The target is an SRPBCC family protein from Actinomycetes.

Target sequence, possibly one domain of the protein: MITVEHVAAYPAAPEAVFAVLADLERHPDWQADVLSAHVDGPVRQDATVTQVRKVMGKRAEITLTVAELVPGERLVLRTAPGTRPGVTQRYTVTADGPGSRVEFRLELDGVPKLAEHLVRAQLGKQVPLLFDRLGALVAAR

Starting nanobody, numbered sequentially along the chain: QVQLVESGGGLVQAEGSLRLSCLVSGDIDSVNIMGWYRQAPGKQREFVARINSAGSTAYADSVRGRFTISKDNSKKTLYLQMGSLQPEDTAVYYCRLLSSAAYWGQGTQVTVSS

Backbone model:
């Protein structure tokens, strides 16, 4: 299992940052490898979101479930059972003075052993860039 | 550019059937997800059914067993076969495509009279 963690801080209030995180159909606006996304109904626990992602120049369909939602505080997205690799994305938003602190944890299960160190290294470089783009989006609002 | 054009809506009596079509124009990637969504007056748009490029399907509980999603790749057409229609199925039905971007059709009205 691969685990990648990142912490980012933003001048925007927690509810403003969380609104962008929870707007699942707008994830392509800050996650460069997500080409399109759709949510089956309202964003709530157990909602299904479907994405077309670009991975290594090729497209893949990914189905995620909202495994946990605590408004303004926590969002957990998990791949549907049987997906390889299994992916869990955990976002926790807390106040940091007038601004916000976002803690992110990415877990990948089922990545081939021979590829694990390369995948971990690539994610370690890419994840901070995603949160830089998130910051730009929140600031532009 | 990609366009989605729905057709096949109309007025039908309860317990009747309709077949909706969605014609896709333009080039799309072989990895895609297509679906049907609907919006009744005064309600939020809701998921009805989807089909992926491998042919795997999913349905909303409210339509499972009554509706069938399918596609014909040679005609670039998505279908929704609707059977055992009830007045609560009355809505504007929208085609959706997820590919290199997300697209919606213009919608087609389905009205089920009692």
């Amino acid at each position: 299992m691969i685990t990648v963690e990142h912490v980012a801080a933003y001048p925007a209030a927690p509810e403003a940052v969380f609104a962008v995180l929870a707007d699942l159909e707008r994830h392509p606006d800050w996650q460069a490898d997500v080409l399109s996304a759709h949510v089956d109904g309202p964003v709530r626990q157990d909602a299904t979101v479907t994405q077309v992602r670009k991975v290594m120049g090729k497209r893949a369909e990914i189905t995620l479930t909202v495994a946990e939602l605590v408004p303004g505080e926590r969002l957990v997205l998990r791949t549907a059972p049987g997906t390889r690799p299994g992916v869990t994305q955990r976002y926790t938003v807390t106040a940091d003075g007038p601004g916000s602190r976002v803690e992110f944890r990415l877990e990948l299960d089922g990545v081939p052993k021979l590829a694990e160190h390369l995948v971990r290294a690539q994610l370690g470089k890419q994840v901070p860039l995603l949160f830089d783009r998130l910051g730009a989006l929140v600031a532009a609002r | 550019q990609v366009q989605l054009v729905e057709s096949g809506g109309g007025l039908v009596q309860a317990e009747g059937s309709l077949r909706l079509s969605c014609l896709v124009s333009g080039d799309i990637d072989s990895v895609n997800i297509m679906g049907w969504y609907r919006q009744a007056p005064g309600k939020q748009r809701e998921f009805v059914a989807r089909i992926n490029s491998a042919g795997s399907t999913a349905y909303a509980d409210s339509v499972r067993g009554r509706f069938t999603i399918s596609k014909d790749n040679s005609k670039k057409t998505l279908y929704l076969q609707m059977g055992s229609l009830q007045p609560e199925d009355t809505a504007v039905y929208y085609c959706r495509l997820l590919s290199s971007a997300a697209y919606w059709g213009q919608g087609t009205q389905v009205t089920v009279s009692s």

The structures and every effect on binding described here come from a computer model's assessment of the interface, and none has been measured.

## Candidate 1: S99P

The first change, S99P, is in the binder's CDR3 loop, where S99 makes a backbone hydrogen bond to the target's S36. Predicted affinity is lower, so the starting design remains the parent, the best design so far.

The model cannot place this candidate on the target with confidence. Proline has no backbone NH and restricts the shape of a loop, either of which could disturb the bond to S36 in this parent.

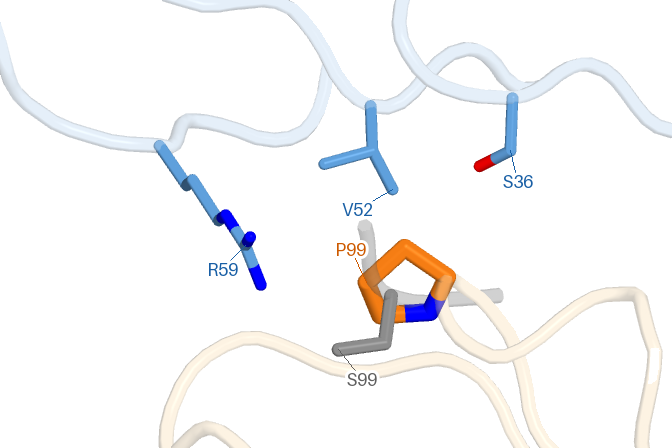
S99P near the target's S36, V52 and R59, with the old side chain in gray, the new one in orange and target residues in blue. Dashes in these pictures mark polar contacts in a single prediction; some don't hold up in repeat predictions, and the text doesn't count them.

## Candidate 2: S100K

Next along CDR3, S100 only grazes the target's L35 and R59. S100K is expected to hurt binding, and the parent is kept.

No reliable pose emerges. A plausible cause is that lysine brings a positive charge close to the positive R59.

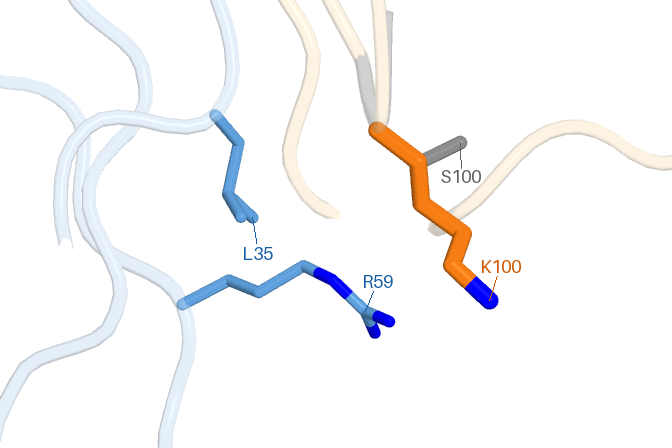
S100K with the target's L35 and R59.

## Candidate 3: I33V + S100Y

In CDR1, I33 packs against the target's T50, V52 and E61, while S100 lightly brushes L35 and R59. I33V + S100Y is inferior by the score and is dropped.

Its placement is uncertain. Valine may fill less of the space at 33, or tyrosine may be too bulky at 100, but the pairing prevents us from telling which matters.

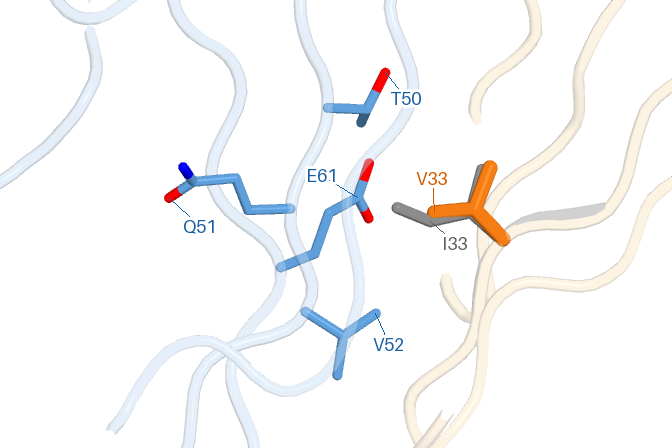
I33V, overlaid on the parent's pose, with the target's T50, Q51, V52 and E61.

## Candidate 4: A58G

A58G removes a methyl group from a CDR2 residue that has no steady contact with the target. Predicted affinity is much higher, and this candidate becomes the parent.

G58 itself only skims the target's D40, but contacts shift around it. The binder's F47 and R50 now pack on the target's H38, and the binder's D61 forms a salt bridge with the target's R44. Meanwhile, the binder's I33 stops packing on the target's E61, and its Y37 stops packing on H38. Losing the methyl, or gaining glycine's flexibility, probably lets this face of the nanobody settle into a better fit. A residue can matter even when it hardly touches the target.

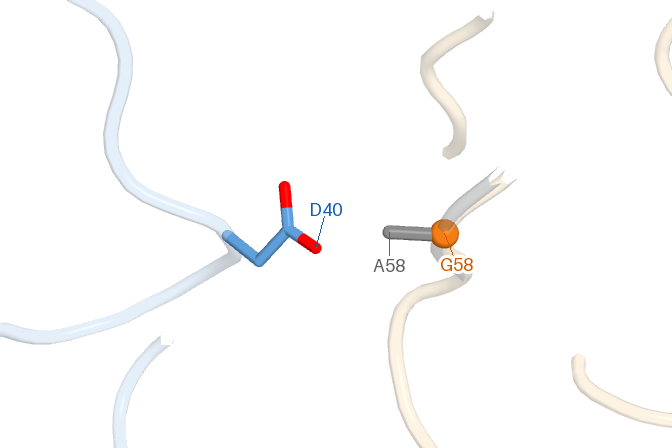
A58G beside the target's D40, with the earlier binder overlaid on the candidate's pose.

## Candidate 5: V31A

V31A shortens a CDR1 side chain that rests on the target's R59, A60 and E61. Predicted affinity is essentially unchanged, so the parent keeps its valine.

Alanine still reaches R59 and A60, though not E61. The extra reach of valine seems to add little.

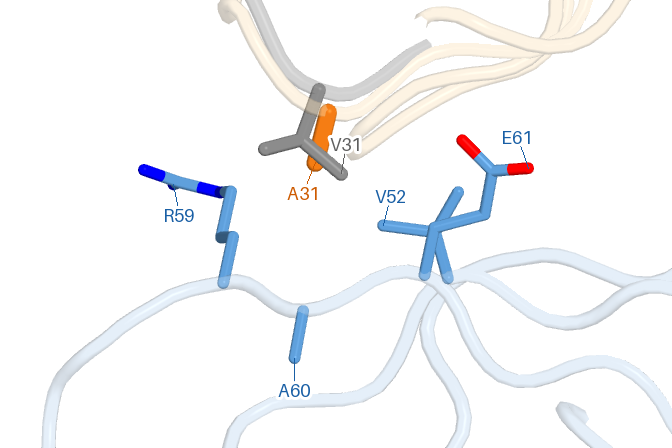
V31A with the target's V52, R59, A60 and E61.

## Candidate 6: S100D

S100D replaces the CDR3 serine at the fringe of the target's L35 and R59. The candidate is superior by the score and takes over as parent.

Aspartate touches the same residues just as lightly, so the contacts alone do not explain the gain. Attraction between its negative charge and R59 is a reasonable inference, since charges interact without close packing, and it fits the result with lysine.

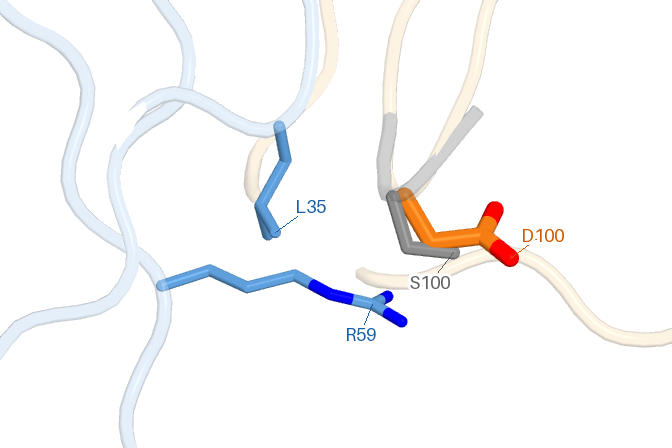
S100D with the target's L35 and R59.

## Candidate 7: D100R

D100R reverses the charge of the binder residue lying just at the edge of the target's L35 and R59. This is expected to hurt binding, and aspartate stays.

The new arginine packs against R59, putting like charges close together. Their repulsion probably outweighs the added contact.

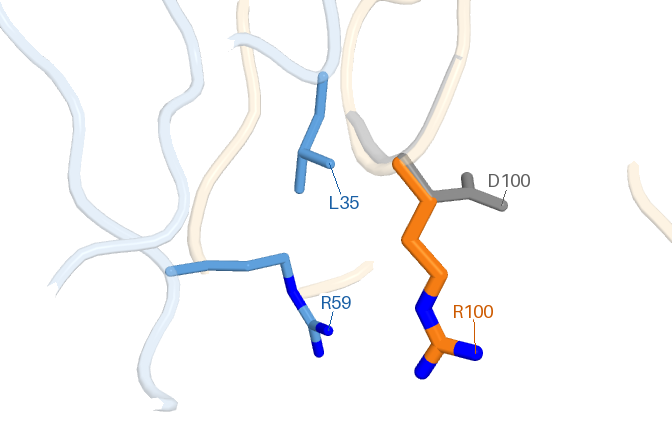
D100R with the target's L35 and R59.

## Candidate 8: L98Q

The binder's L98, in CDR3, lies along a target strand, against S36, A37 and H38. With L98Q, predicted affinity is far lower, and the change is discarded.

Glutamine keeps S36 and H38 but loses A37. That small difference hardly accounts for so large a drop. One possibility is that a polar amide gives up water here without finding a hydrogen-bond partner, a cost leucine does not pay.

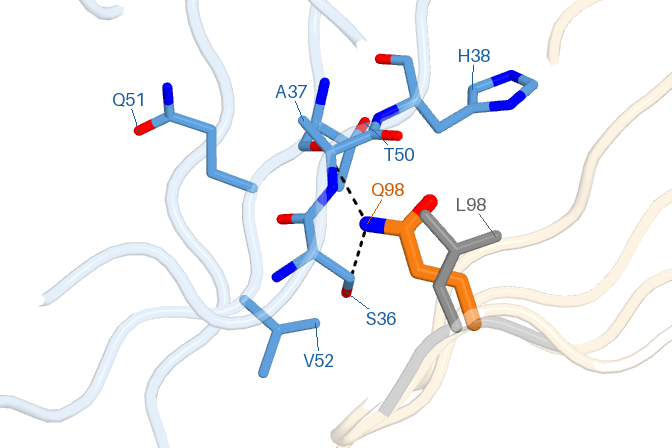
L98Q with the target's S36, A37, H38, T50, Q51 and V52.

## Candidate 9: V31E + N52A

V31 packs on the target's R59, A60 and E61, and N52, in CDR2, both packs on that glutamate and hydrogen-bonds to it. Together, V31E + N52A are inferior by the score, so neither is kept.

The binder's E31 contacts the target's V52 and R59 without forming a salt bridge, and its A52 touches the target's E61 without a hydrogen bond. Elsewhere, I33 gains contact with the target's H38, and L98 loses contact with its A37. The missing hydrogen bond is a likely cost, although the glutamate at 31 could also be responsible.

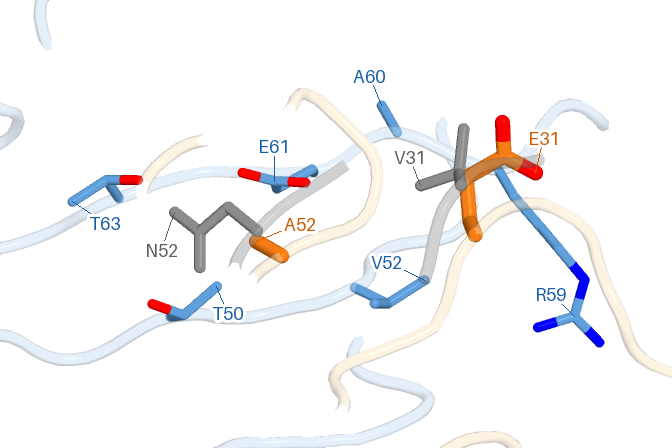
V31E + N52A with the target's T50, V52, R59, A60, E61 and T63.

## Candidate 10: D100Y

D100Y puts an aromatic ring where the binder's aspartate makes glancing contact with the target's L35 and R59. It is expected to hurt binding greatly, and the parent stands.

The model finds no convincing arrangement for the complex. Tyrosine removes the negative charge near R59 and adds bulk, and both may contribute.

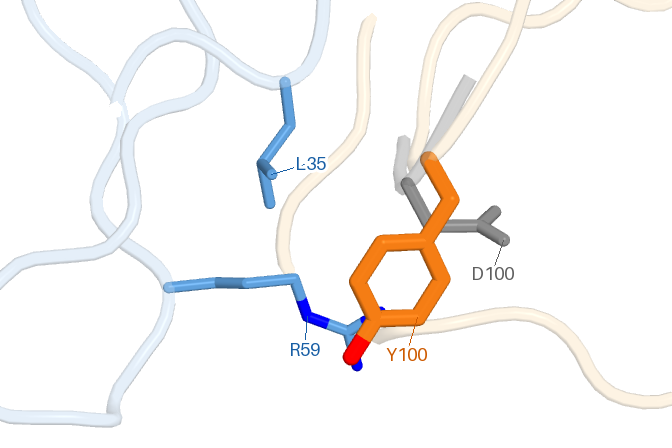
D100Y with the target's L35 and R59.

## Candidate 11: R96N + S99I

Both changes are in CDR3. In the current parent, R96 forms a salt bridge with the target's E25, and S99 has its backbone hydrogen bond to the target's S36. Predicted affinity is much lower for R96N + S99I, which is set aside.

The pose is too uncertain to read contacts from. Asparagine cannot make the salt bridge, and branched isoleucine might strain the loop, but their effects cannot be separated.

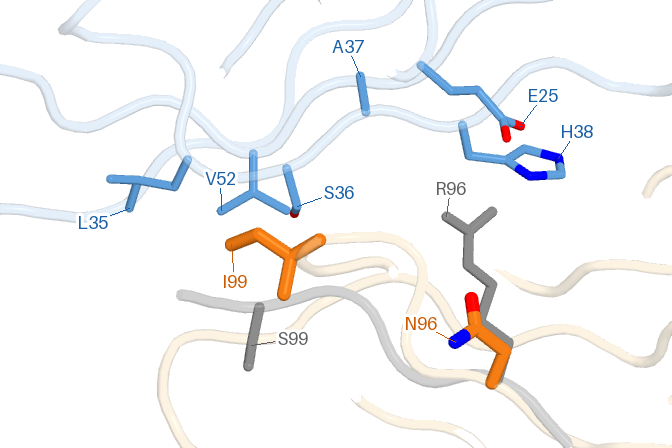
R96N + S99I, overlaid on the parent's pose, with the target's E25, L35, S36, A37, H38 and V52.

## Candidate 12: A54S + S99P

A54, in CDR2, has no consistent contact with the target, while S99 bonds through its backbone to the target's S36. A54S + S99P is superior by the score, and both changes pass into the new parent.

S54 hydrogen-bonds to the target's E61 through its side chain and its backbone. P99 trades the bond to S36 for packing on the target's L35, V52 and R59. The binder's D100 now forms a salt bridge with R59, and I33 gains contact with the target's H38, while L98 loses A37 and H38.

Proline alone was unfavorable in candidate 1. It may suit a binder that already carries G58 and D100, or S54 may more than cover its cost. Neither change was tested alone on this parent, so the credit belongs to the pair.

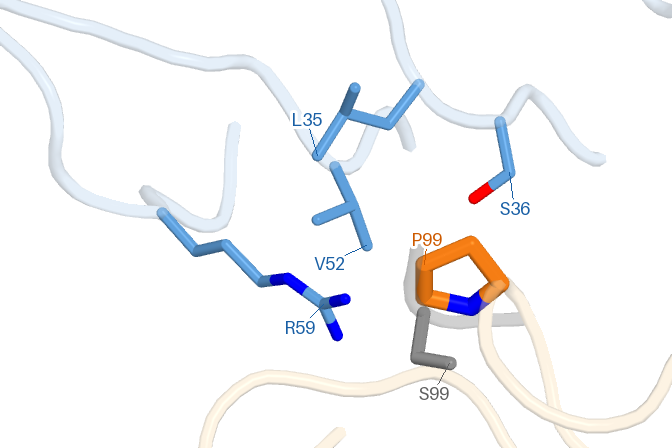
S99P with the target's L35, S36, V52 and R59.

## Candidate 13: N52H + L98T

The binder's N52 now packs on the target's T50 and E61 and hydrogen-bonds to the latter, and L98 rests on the target's S36. By the score, N52H + L98T is far inferior, and it goes no further.

There is no dependable pose. Histidine may fit poorly where asparagine bonded, and threonine is smaller and more polar than leucine. Either could cause the loss.

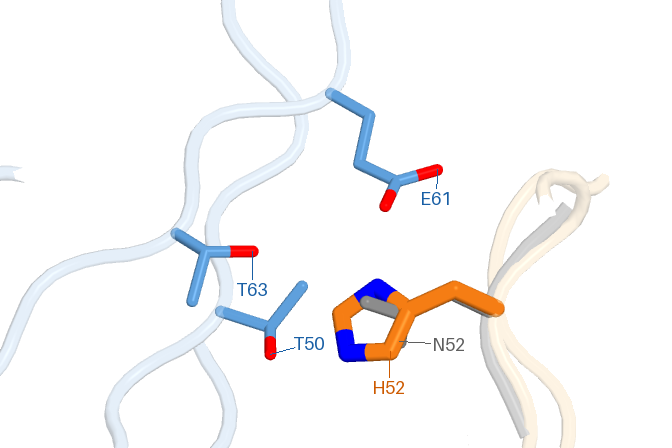
N52H, overlaid on the parent's pose, with the target's T50, E61 and T63.

## Candidate 14: G58Y

G58Y adds a large side chain where the binder's glycine just brushes the target's D40. Predicted affinity is far lower, so glycine is retained.

The model no longer docks the binder confidently. If even alanine hinders the fit here, a tyrosine ring probably has no room.

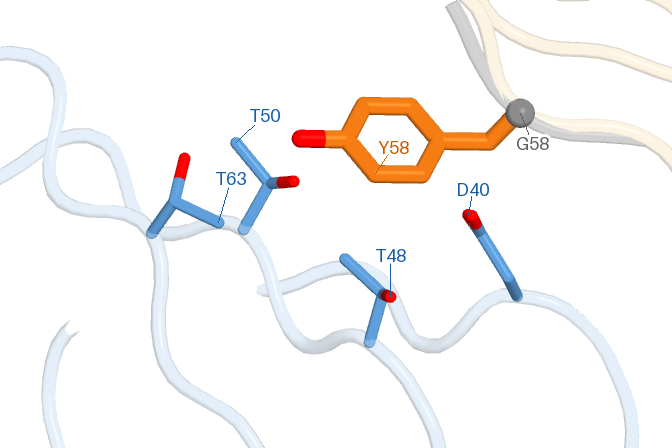
G58Y, overlaid on the parent's pose, with the target's D40, T48, T50 and T63.

## Candidate 15: G58N

G58N offers a smaller, polar side chain at the same light contact with the target's D40. The change is expected to hurt binding severely and is not adopted.

Again the placement is unreliable. Asparagine could in principle hydrogen-bond to D40, but the results with alanine, tyrosine and asparagine together suggest that this position needs glycine's small size or backbone freedom.

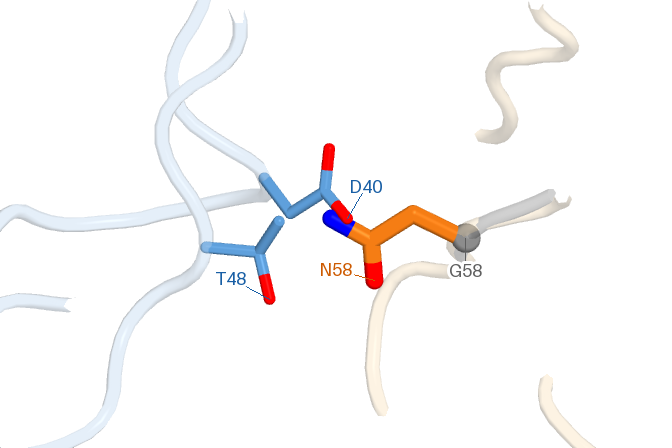
G58N, overlaid on the parent's pose, with the target's D40 and T48.

## Candidate 16: I33Y + D100V

I33 sits against the target's H38, T50 and V52, and D100 has its salt bridge with the target's R59. I33Y + D100V comes out far inferior by the score, leaving the parent in place.

No well-defined complex is predicted. Valine forfeits the salt bridge, and tyrosine may crowd the space isoleucine filled, though we cannot divide the loss between them.

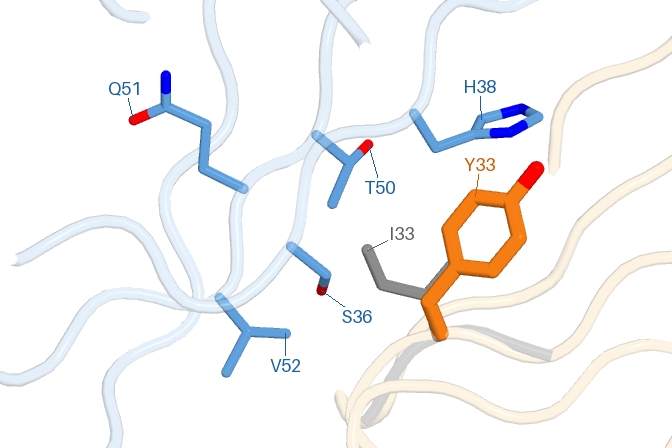
I33Y, overlaid on the parent's pose, with the target's S36, H38, T50, Q51 and V52.

## Candidate 17: N52Y

N52Y alters the CDR2 residue that packs on the target's T50 and E61 and hydrogen-bonds to that glutamate. Predicted affinity is much lower, and asparagine remains.

The model cannot settle on a pose. Tyrosine is probably too long to reproduce the hydrogen bond. Alanine and histidine also appeared in poorer candidates, alongside other changes, which is consistent with a preference for a compact hydrogen-bond donor.

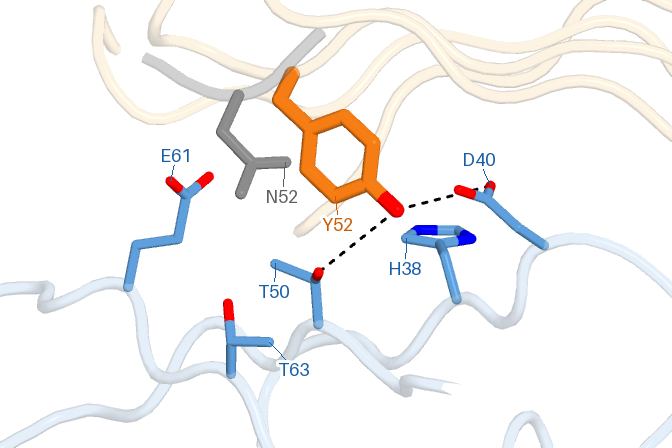
N52Y with the target's H38, D40, T50, E61 and T63.

## What the target favors

The best design overall is candidate 12, carrying A54S + A58G + S99P + S100D. Its interface is modelled with confidence, and its predicted affinity is much higher than that of the starting nanobody.

Final sequence: QVQLVESGGGLVQAEGSLRLSCLVSGDIDSVNIMGWYRQAPGKQREFVARINSSGSTGYADSVRGRFTISKDNSKKTLYLQMGSLQPEDTAVYYCRLLPDAAYWGQGTQVTVSS

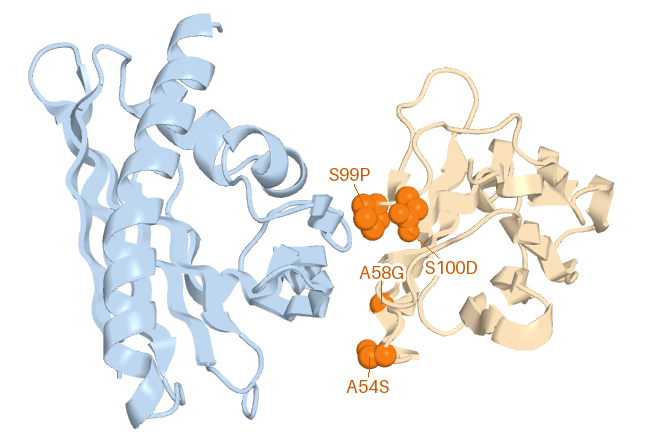
The final complex, with the target in pale blue, the binder in pale orange and the side chains that differ from the start as orange spheres.

The predictions favor a binder that lies closely across the target's strands and complements their exposed charges. The target's R59 takes acidic partners, the binder's D29 and D100. The target's E61 takes small hydrogen-bond donors, the binder's N52, S53 and S54. The target's D40 pairs with the binder's R50, and its R44 with the binder's D61, while the binder's Y37 and F47 meet the target's H38. Of these binder positions, only 52, 54 and 100 were varied, so the other roles rest on the modelled structure.

Medium-sized nonpolar side chains supply much of the remaining packing: I33 on the target's H38, T50 and V52, L98 on its S36, and P99 on its L35, V52 and R59. Proline is supported only in combination with the other retained changes, and the evidence for isoleucine comes only from paired changes. Binder position 31 accepts valine or alanine about equally.

The predictions most clearly favor glycine at binder position 58, where every side chain tried does worse. They also argue against a positive charge or an aromatic ring at 100, a bulky residue at 52, and a polar replacement for the leucine at 98.